# Reading the interface of a minibinder with a metallo-beta-lactamase domain

The surface this binder covers runs from a patch of phenylalanines and leucines, past a histidine-rich site and a neighbouring loop, to a stretch bearing several arginines. It belongs to a metallo-beta-lactamase domain-containing protein from Actinomycetota. Every structure and binding outcome here is computed; nothing has been measured.

Target sequence: MTNDTQHQHPHTHDHGHQRPPKQEQEDASTDITEVAPGILRSQLPIAMPGLGHVNCYLMEDERGVAVVDPGLPGEDSWVHLVDRLKRADYEVADVHTIVVTHSHPDHYGGAMRLRYETNADIVTHETFRTIWDAAEMDDDEDSSNLEINSADDQAAALERYFSRPSPWGGKRAGPSPEFLERLRKAGESAGGSFSIPAPTVPLADGQTIKLARREWVAMHTPGHTYDHLCLFDPEHGVVLTGDHVLPSITPHISGLTPQSDPLAEFFASLVRMEDLGDVTVALPAHGHPFADLGGRARHIIDHHEERLDTIRNATHDLPNGTVSDFMRVLFRERSWGDMAESETYAHLEHLRELGELTRSESDGFASYATTE

Starting binder, a helical miniprotein of 67 residues: SQNKLMQLMLELAIESGDPKIDELAYLVYYLVHILSPDDDDENYDSFVDMIAEIFGLTPEEVEERSS

Here is the predicted structure of the unmutated complex.
């Protein structure tokens, strides 16, 4: 008997609400599984609410291996990545290419250390950017070349990012000045574990790349992030979907973005998945491979359409509702907060872009009324 | 609420005095901003359990201190 019971305490609070975990919430397996010819799934643990693992795919060819989404930054994740490579009969030195599907740390976090160790190429969509890049882009003039590798640079970037008011009014809840000071001090002793990946092979939509002995078409799939990349192998019907299409959960759609209608972009990107023919397997960044990519993409569209209908119906009781007012209709109280407001804002702005709502300001907060 | 859990996690990191915990707490704080805010009680309970594990508390202590 392994002592892998994890002393996940048997949930000492009342667990009348406990359900089987969703696929994406399962603990990382140490198994290496061939999920398509020459493509192995490995799983890296992540310490993140609502997600148990990230799938780090290994794409085999004559050069060695390419890795897709190499996990969280830091030594704990690195040790698991090295172990998974060894279980697949590879060493770190065999890694020639690193693919990052989008700019979230549970996907890009191992990329810089892998490149440092191997000089492997870092492949992203050409729009790849992190919150650090977004903060810099808002201040075009004389933005010094901010090397986001020191604790001072990271703390300053975070302070700038969170000091911006929310687009719907009010201030964003950010880390306290005390926490930023501690992060600054921690960075003096740490070692660039949060270094930002520097892409070496930026792909345009429709551009091809050869991995796993075959050609992959890059698909730009903005929605979850603006920079999201899927890879499609039309010959074998394999799609690496990242977080764009997940088997059991839907990804967050943030209203904190330069794009005016990220939900419309997400719908268009999901329709592209639905419109792919001859898909035999979708390879998500969390959870298990699945076959019906088009049906799952449609199901996610329908989920968001139901939220939009909920907003439409709520305008009768909220004739000039704020984002917070609509958030309370869409989400349970346990979920209320900046994330729920951000996603609510994205849905309200989508309806405004469709011409169904008008926006005004009341006491510095955005409010919405039906045009009908 | 998630905001109160995030605030508690950062306060606990400060109390710990461990720089590795500060980095972990920051990473979790940042990553929570990428989760779907579905009204799935499992995500909230997962966050409670994660905070409890990191800081050596019970889930009940986490919920009490974040209420």
């Amino acid at each position: 008997m392994t002592n892998d019971t994890q002393h996940q305490h048997p949930h000492t609070h009342d667990h009348g609400h406990q359900r089987p975990p969703k696929q994406e919430q399962e603990d990382a397996s140490t198994d290496i599984t061939e999920v398509a010819p020459g493509i192995l799934r490995s799983q890296l643990p992540i310490a993140m609410p609502g997600l148990g693992h990230v799938n780090c795919y290994l794409m085999e060819d004559e050069r060695g291996v390419a890795v897709v989404d190499p996990g969280l930054p830091g030594e704990d994740s690195w040790v698991h990545l090295v172990d998974r490579l060894k279980r697949a009969d590879y060493e770190v030195a065999d890694v020639h290419t690193i693919v990052v599907t989008h700019s979230h740390p549970d996907h890009y976090g191992g990329a810089m250390r892998l490149r440092y160790e191997t000089n492997a190429d870092i492949v992203t969509h050409e729009t790849f950017r992190t919150i650090w890049d977004a903060a810099e882009m808002d201040d075009d003039e004389d933005s010094s070349n901010l090397e986001i590798n020191s604790a001072d640079d990271q703390a300053a970037a975070l302070e700038r990012y969170f000091s911006r008011p929310s687009p719907w009014g009010g201030k964003r809840a950010g880390p306290s000045p005390e926490f930023l000071e501690r992060l600054r001090k921690a960075g003096e002793s740490a070692g660039g574990s949060f270094s930002i990946p520097a892409p070496t092979v930026p792909l345009a939509d429709g551009q091809t790349i050869k991995l796993a002995r075959r050609e992959w078409v890059a698909m730009h799939t903005p929605g979850h992030t603006y920079d999201h990349l899927c890879l499609f192998d039309p010959e074998h019907g394999v799609v690496l979907t990242g977080d764009h299409v997940l088997p059991s959960i839907t990804p967050h759609i943030s209203g904190l973005t330069p794009q005016s209608d990220p939900l419309a972009e997400f719908f268009a990107s999901l329709v592209r998945m639905e419109d792919l023919g001859d898909v035999t397997v979708a390879l998500p960044a969390h959870g298990h491979p699945f076959a019906d990519l088009g049906g799952r993409a449609r199901h996610i569209i329908d989920h968001h359409e139901e939220r939009l209908d909920t907003i439409r119906n709520a305008t009768h009781d909220l004739p000039n509702g704020t984002v917070s007012d609509f958030m309370r209709v869409l989400f349970r109280e346990r979920s209320w907060g900046d994330m729920a407001e951000s996603e609510t804002y994205a849905h309200l702005e989508h309806l405004r872009e469709l011409g169904e709502l008008t926006r005004s300001e009341s006491d510095g907060f955005a409010s919405y009324a039906t045009t009908e | 609420s998630q905001n109160k859990l995030m605030q508690l996690m950062l306060e606990l990191a400060i109390e710990s005095g461990d720089p590795k915990i500060d980095e972990l707490a920051y990473l979790v704080y940042y990553l929570v901003h990428i989760l779907s805010p579905d009204d799935d009680d499992e995500n909230y309970d997962s966050f409670v359990d994660m905070i409890a594990e990191i800081f050596g508390l019970t889930p009940e202590e986490v919920e009490e201190r974040s209420s």

Each candidate is made from, and compared with, the parent sequence, meaning the best design up to that point.

## Helix 2 along the target surface

What happens when D22I replaces an aspartate in binder helix 2 with isoleucine?

Prediction: This candidate is a better predicted binder. Binder D22 forms a salt bridge with target R182, whereas I22 rests against R182 and also reaches target F179 and L183. The added nonpolar contact seems to outweigh the lost charge pair, although binder E23 also gains a hydrogen bond to target S193. D22I enters the parent sequence.

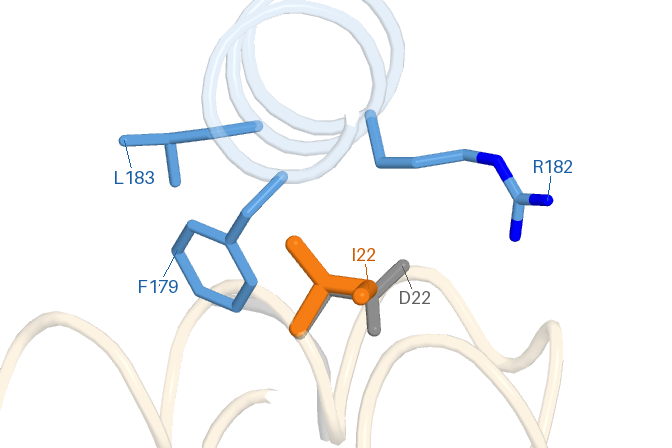
D22I beside target F179, R182 and L183, with the old side chain gray, the new one orange and target residues blue. These views use one predicted model apiece and draw its polar contacts as dashes; only those that persist from model to model count as bonds in the text.

Farther along the helix, what does H33Q do?

Prediction: Predicted binding is about the same. Glutamine lies against target M339 as histidine does, suggesting that this contact does not need a ring. The parent sequence keeps H33.

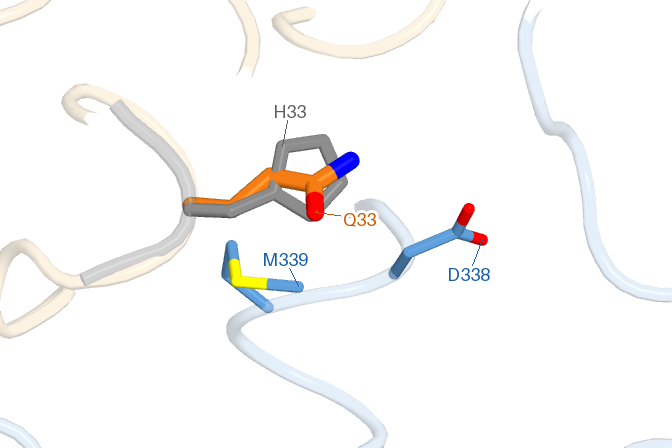
H33Q with target D338 and M339.

## Helix 3 and the target's arginines

How does D39S, which puts a small hydroxyl side chain into binder helix 3, fare?

Prediction: The result is a far poorer predicted binder. In the parent sequence, D39 lies against target R332 and forms a salt bridge with it. Serine cannot supply that charge, which may explain the drop, but the candidate has no reliable pose in which to check.

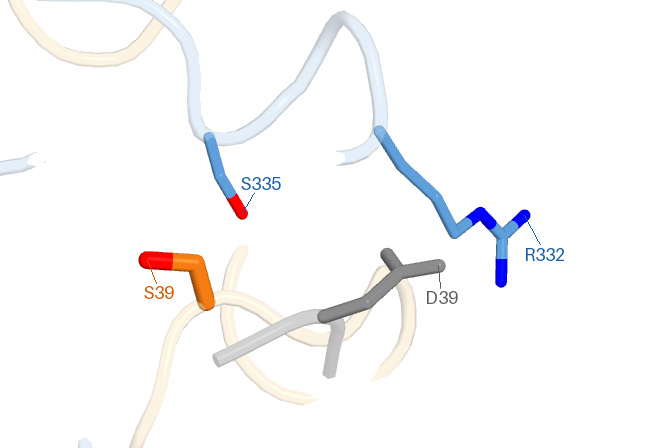
D39S laid onto the parent's pose, with target R332 and S335.

What follows from Y44G, a tyrosine-to-glycine change in the same helix?

Prediction: It makes a much poorer predicted binder. Binder Y44 leans on target R334, a common pairing of ring and arginine. Glycine removes that surface and also tends to loosen helices. Either effect could matter, as the candidate cannot be placed on the target with confidence. Y44 stays.

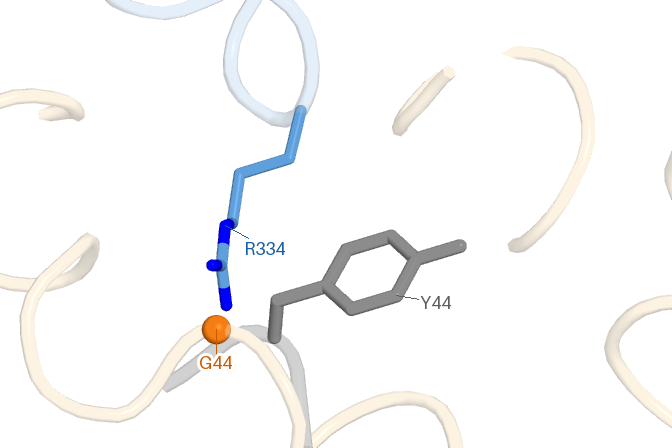
Y44G next to target R334.

What if binder position 39 takes a leucine, as D39L?

Prediction: This too is a far poorer predicted binder. Its placement is uncertain, so no new contacts can be described. With both a small polar residue and a larger nonpolar one falling short, the likely requirement is the negative charge that pairs with target R332. The parent sequence retains D39.

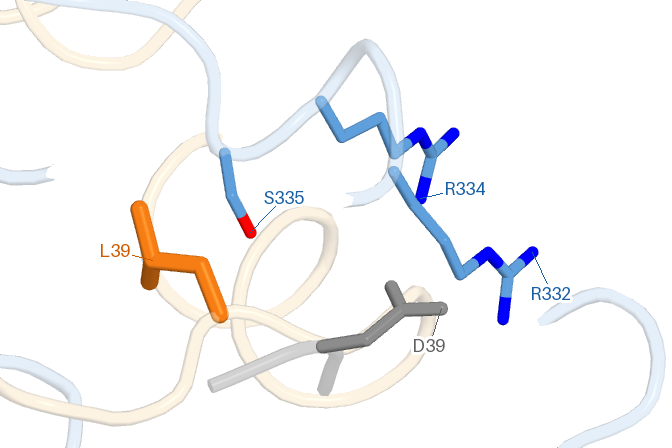
D39L laid onto the parent's pose, with target R332, R334 and S335.

## The hydrophobic patch and the histidine site

How do Y26F and I34E act when made together in binder helix 2?

Prediction: Together they give a far better predicted binder. Binder Y26 sits among target L158, F179, L183 and F194. F26 keeps those neighbours and adds target F162 and P175, plausibly because a ring without a hydroxyl settles more easily into nonpolar surroundings.

Binder I34 touches target H104. E34 keeps that contact, reaches target M48 and L51, and hydrogen-bonds to target H104 and H107, though it also brings its charge close to the acidic target residues D106 and D243. Neither change is tested alone, so the credit cannot be divided. Both are carried forward.

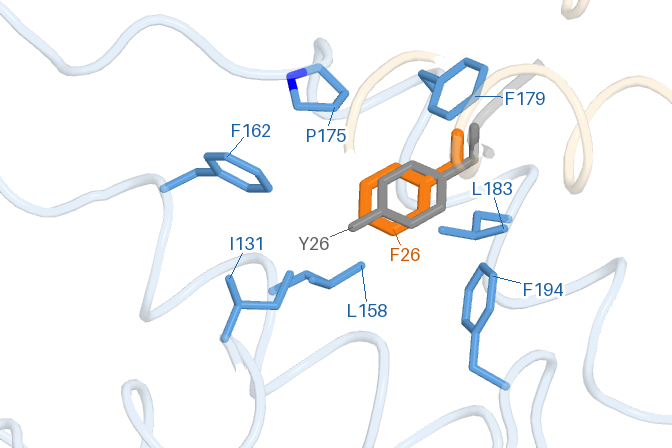
Y26F among target L158, F162, P175, F179, L183 and F194.

In binder helix 1, what is the effect of lengthening a side chain with A13M?

Prediction: A much poorer predicted binder results. Binder A13 only grazes target F179, and the methionine candidate has no dependable pose. There may be too little room for the longer side chain, but the contacts do not establish this. A13 remains.

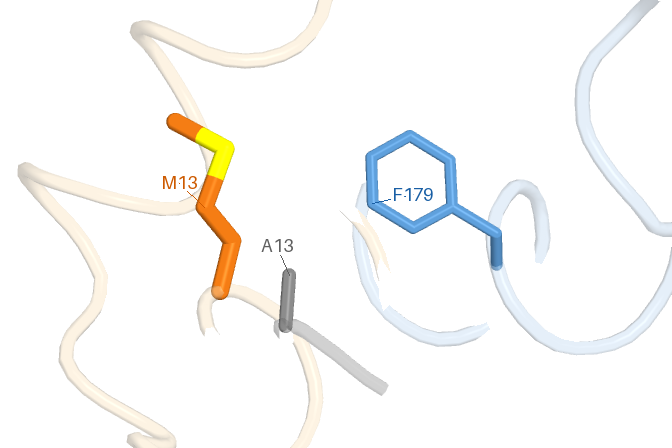
A13M near target F179.

## Helix 3 between the loop and the arginines

What comes of S46D, which places an acid beside the target loop containing P49?

Prediction: S46D yields a better predicted binder and joins the parent sequence. Binder S46 touches target P49 and hydrogen-bonds to the backbone of target G50; D46 keeps only the P49 contact. Elsewhere, binder D39 now meets target I249 and binder D41 gains contacts with target R332 and S335, while binder E34 loses its hydrogen bond to target H104. The local contacts do not explain the gain, which may come from helix 3 settling differently.

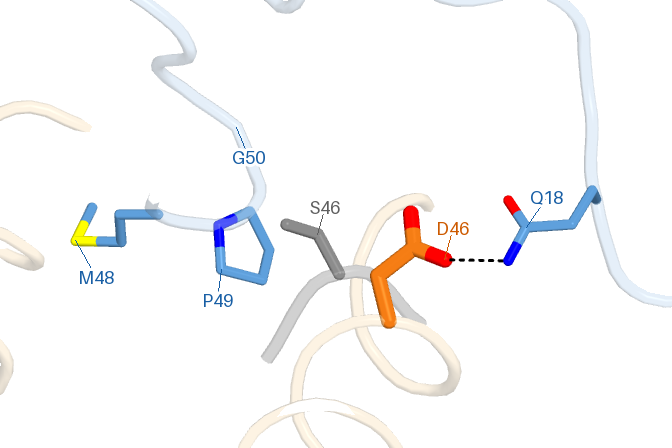
S46D with target Q18, M48, P49 and G50.

Does ring size matter when Y44W exchanges tyrosine for tryptophan?

Prediction: The candidate is a comparable predicted binder. W44 rests on target R334 just as Y44 does. Set beside the glycine result, this suggests that either large aromatic residue can serve here. The parent sequence keeps Y44.

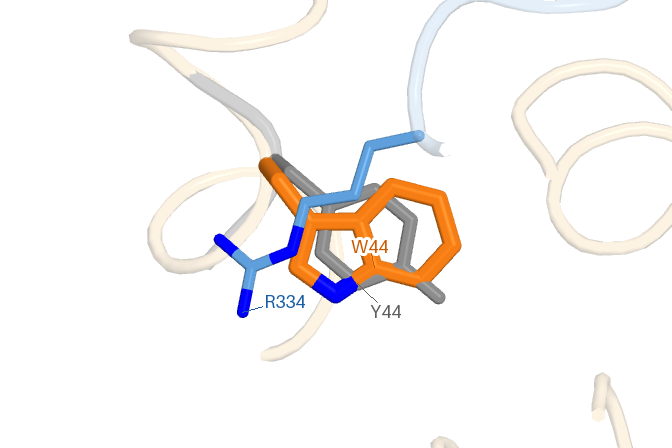
Y44W next to target R334.

## Around target F179 and P49

How does the design respond when I14G removes a side chain from binder helix 1?

Prediction: Expected binding hardly moves. Binder I14 contacts target E178, F179 and R182, while G14 keeps only a backbone hydrogen bond to R182. Binder A25 also loses its contact with F179. The isoleucine's packing apparently adds little, but the change is not adopted.

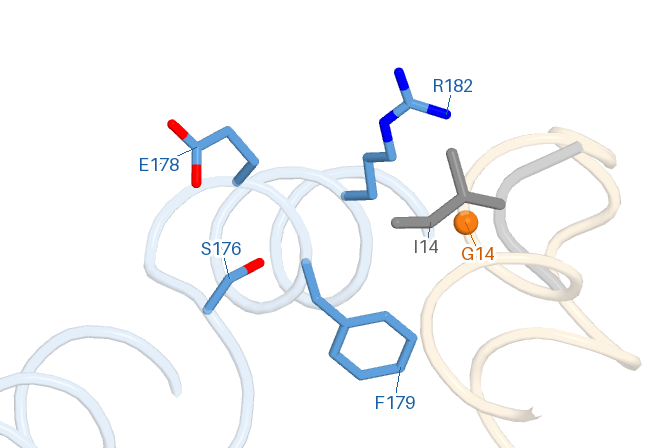
I14G with target S176, E178, F179 and R182.

What about A25G in binder helix 2, combined with F47R in helix 3?

Prediction: The pair makes a far poorer predicted binder. Binder A25 sits against target F179, which G25 scarcely reaches. Binder F47 covers target M48 and P49, whereas R47 finds no lasting partner on the target. A charged side chain is probably ill suited to that nonpolar spot, and glycine may weaken helix 2, but the two effects cannot be separated. Neither change is kept.

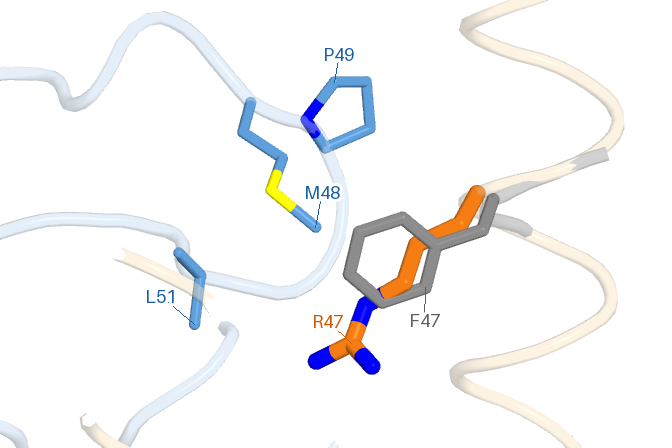
F47R beside target M48, P49 and L51.

Back at binder position 46, how does the branched, nonpolar side chain of D46I compare?

Prediction: With isoleucine, the design is a poorer predicted binder. Binder D46 lies against target P49, while I46 merely brushes target Q25 and G50. Binder L31, L35 and D39 also lose contacts with target L72, M48 and I249, respectively. Since aspartate outranks both serine and isoleucine, it may help seat this part of the binder. D46 stays.

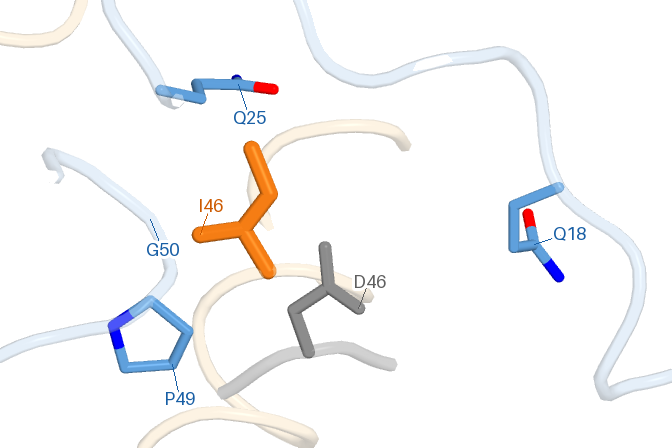
D46I with target Q18, Q25, P49 and G50.

What does F47W do against the same target loop?

Prediction: It is neither a better nor a poorer predicted binder to any clear degree. Binder W47 covers target M48 and P49 as F47 does, so the loop seems to accept a larger ring without rewarding it. F47 remains in the parent sequence.

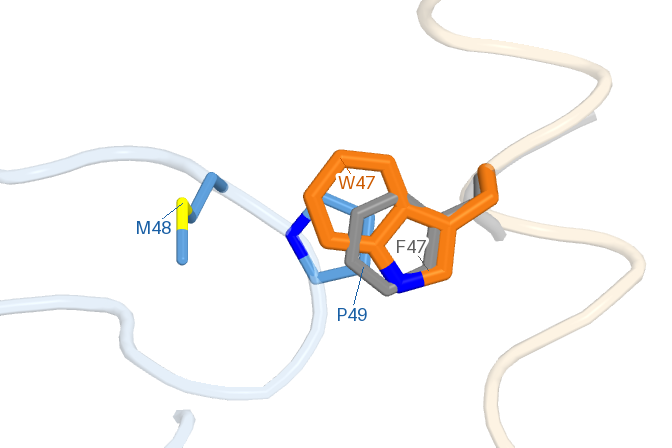
F47W against target M48 and P49.

## The target segment from R334 to M339

What happens when D40F trades an acid in binder helix 3 for an aromatic ring?

Prediction: The change produces a better predicted binder. Binder D40 touches target S335, whereas F40 lies against target R334 and M339, whose long side chains offer a suitable surface for a ring. Binder S1 and Q2 also gain contacts with target W336, although binder S36 and P37 lose hydrogen bonds to the target. The new packing is a plausible source of the gain, and D40F is carried forward.

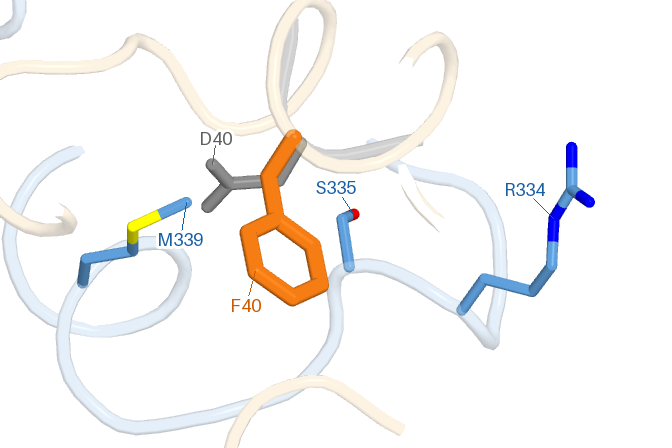
D40F with target R334, S335 and M339.

With binder F40 now beside target M339, how does H33Q fare in this parent sequence?

Prediction: Once again, it is an essentially equivalent predicted binder. Here binder H33 touches target D338 and M339 and hydrogen-bonds to D338, while Q33 only skims target H252 and M339. Binder Q2 loses its hydrogen bonds to D338 and binder F40 its contact with M339, but binder Q7 gains a hydrogen bond to the backbone of target G174. The contacts do not explain why these losses cost so little. H33 is retained.

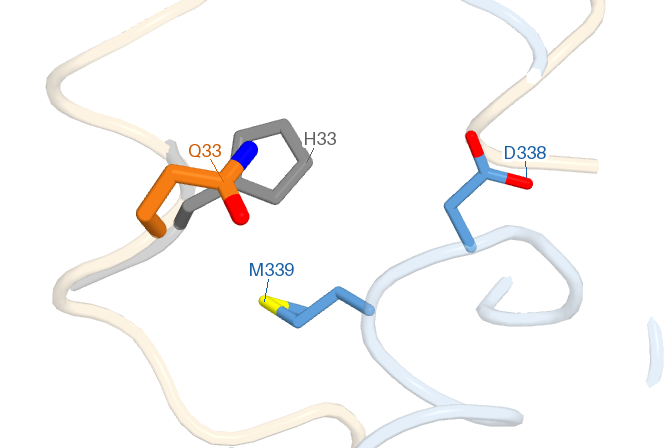
H33Q beside target D338 and M339.

## The whole interface

The best design overall carries D22I, Y26F, I34E, D40F and S46D. It is a far better predicted binder than the starting sequence, and its interface is modelled with confidence.

Final sequence: SQNKLMQLMLELAIESGDPKIIELAFLVYYLVHELSPDDFDENYDDFVDMIAEIFGLTPEEVEERSS

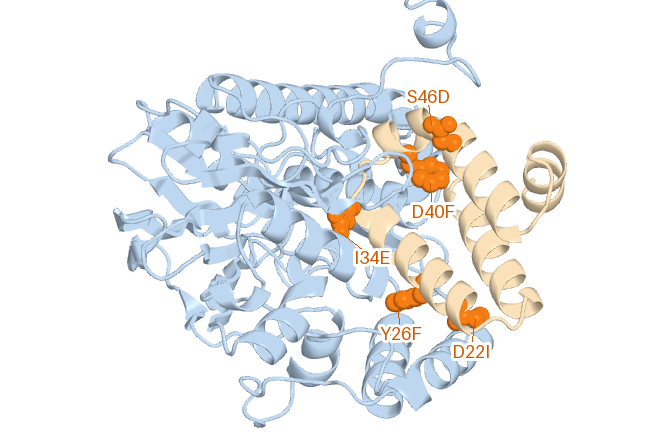
The final complex, with the target pale blue, the binder pale orange and side chains that differ from the start shown as orange spheres.

On the hydrophobic patch around target F179 and L183, the predictions favor isoleucine over aspartate at binder position 22, even at the cost of a salt bridge. They also favor binder F26 on that patch together with E34 beside target H104. These two are supported only as a pair, and the hydrogen bonds from E34 to the histidines do not persist in the final model.

In binder helix 3, the predictions favor a mixture of acids and rings. Aspartate is preferred at position 39, although its salt-bridge partner shifts from target R332 to target K22 in the final model, and at position 46, beside target P49. Phenylalanine suits binder position 40 and tyrosine or tryptophan suits 44, both against target R334. At binder position 47, phenylalanine or tryptophan covers target M48 and P49.

Binder positions 14 and 33 tolerate the changes tried. For predicted binding, the choices to avoid are serine or leucine at 39, glycine at 44, methionine at 13, isoleucine at 46, and glycine at 25 combined with arginine at 47.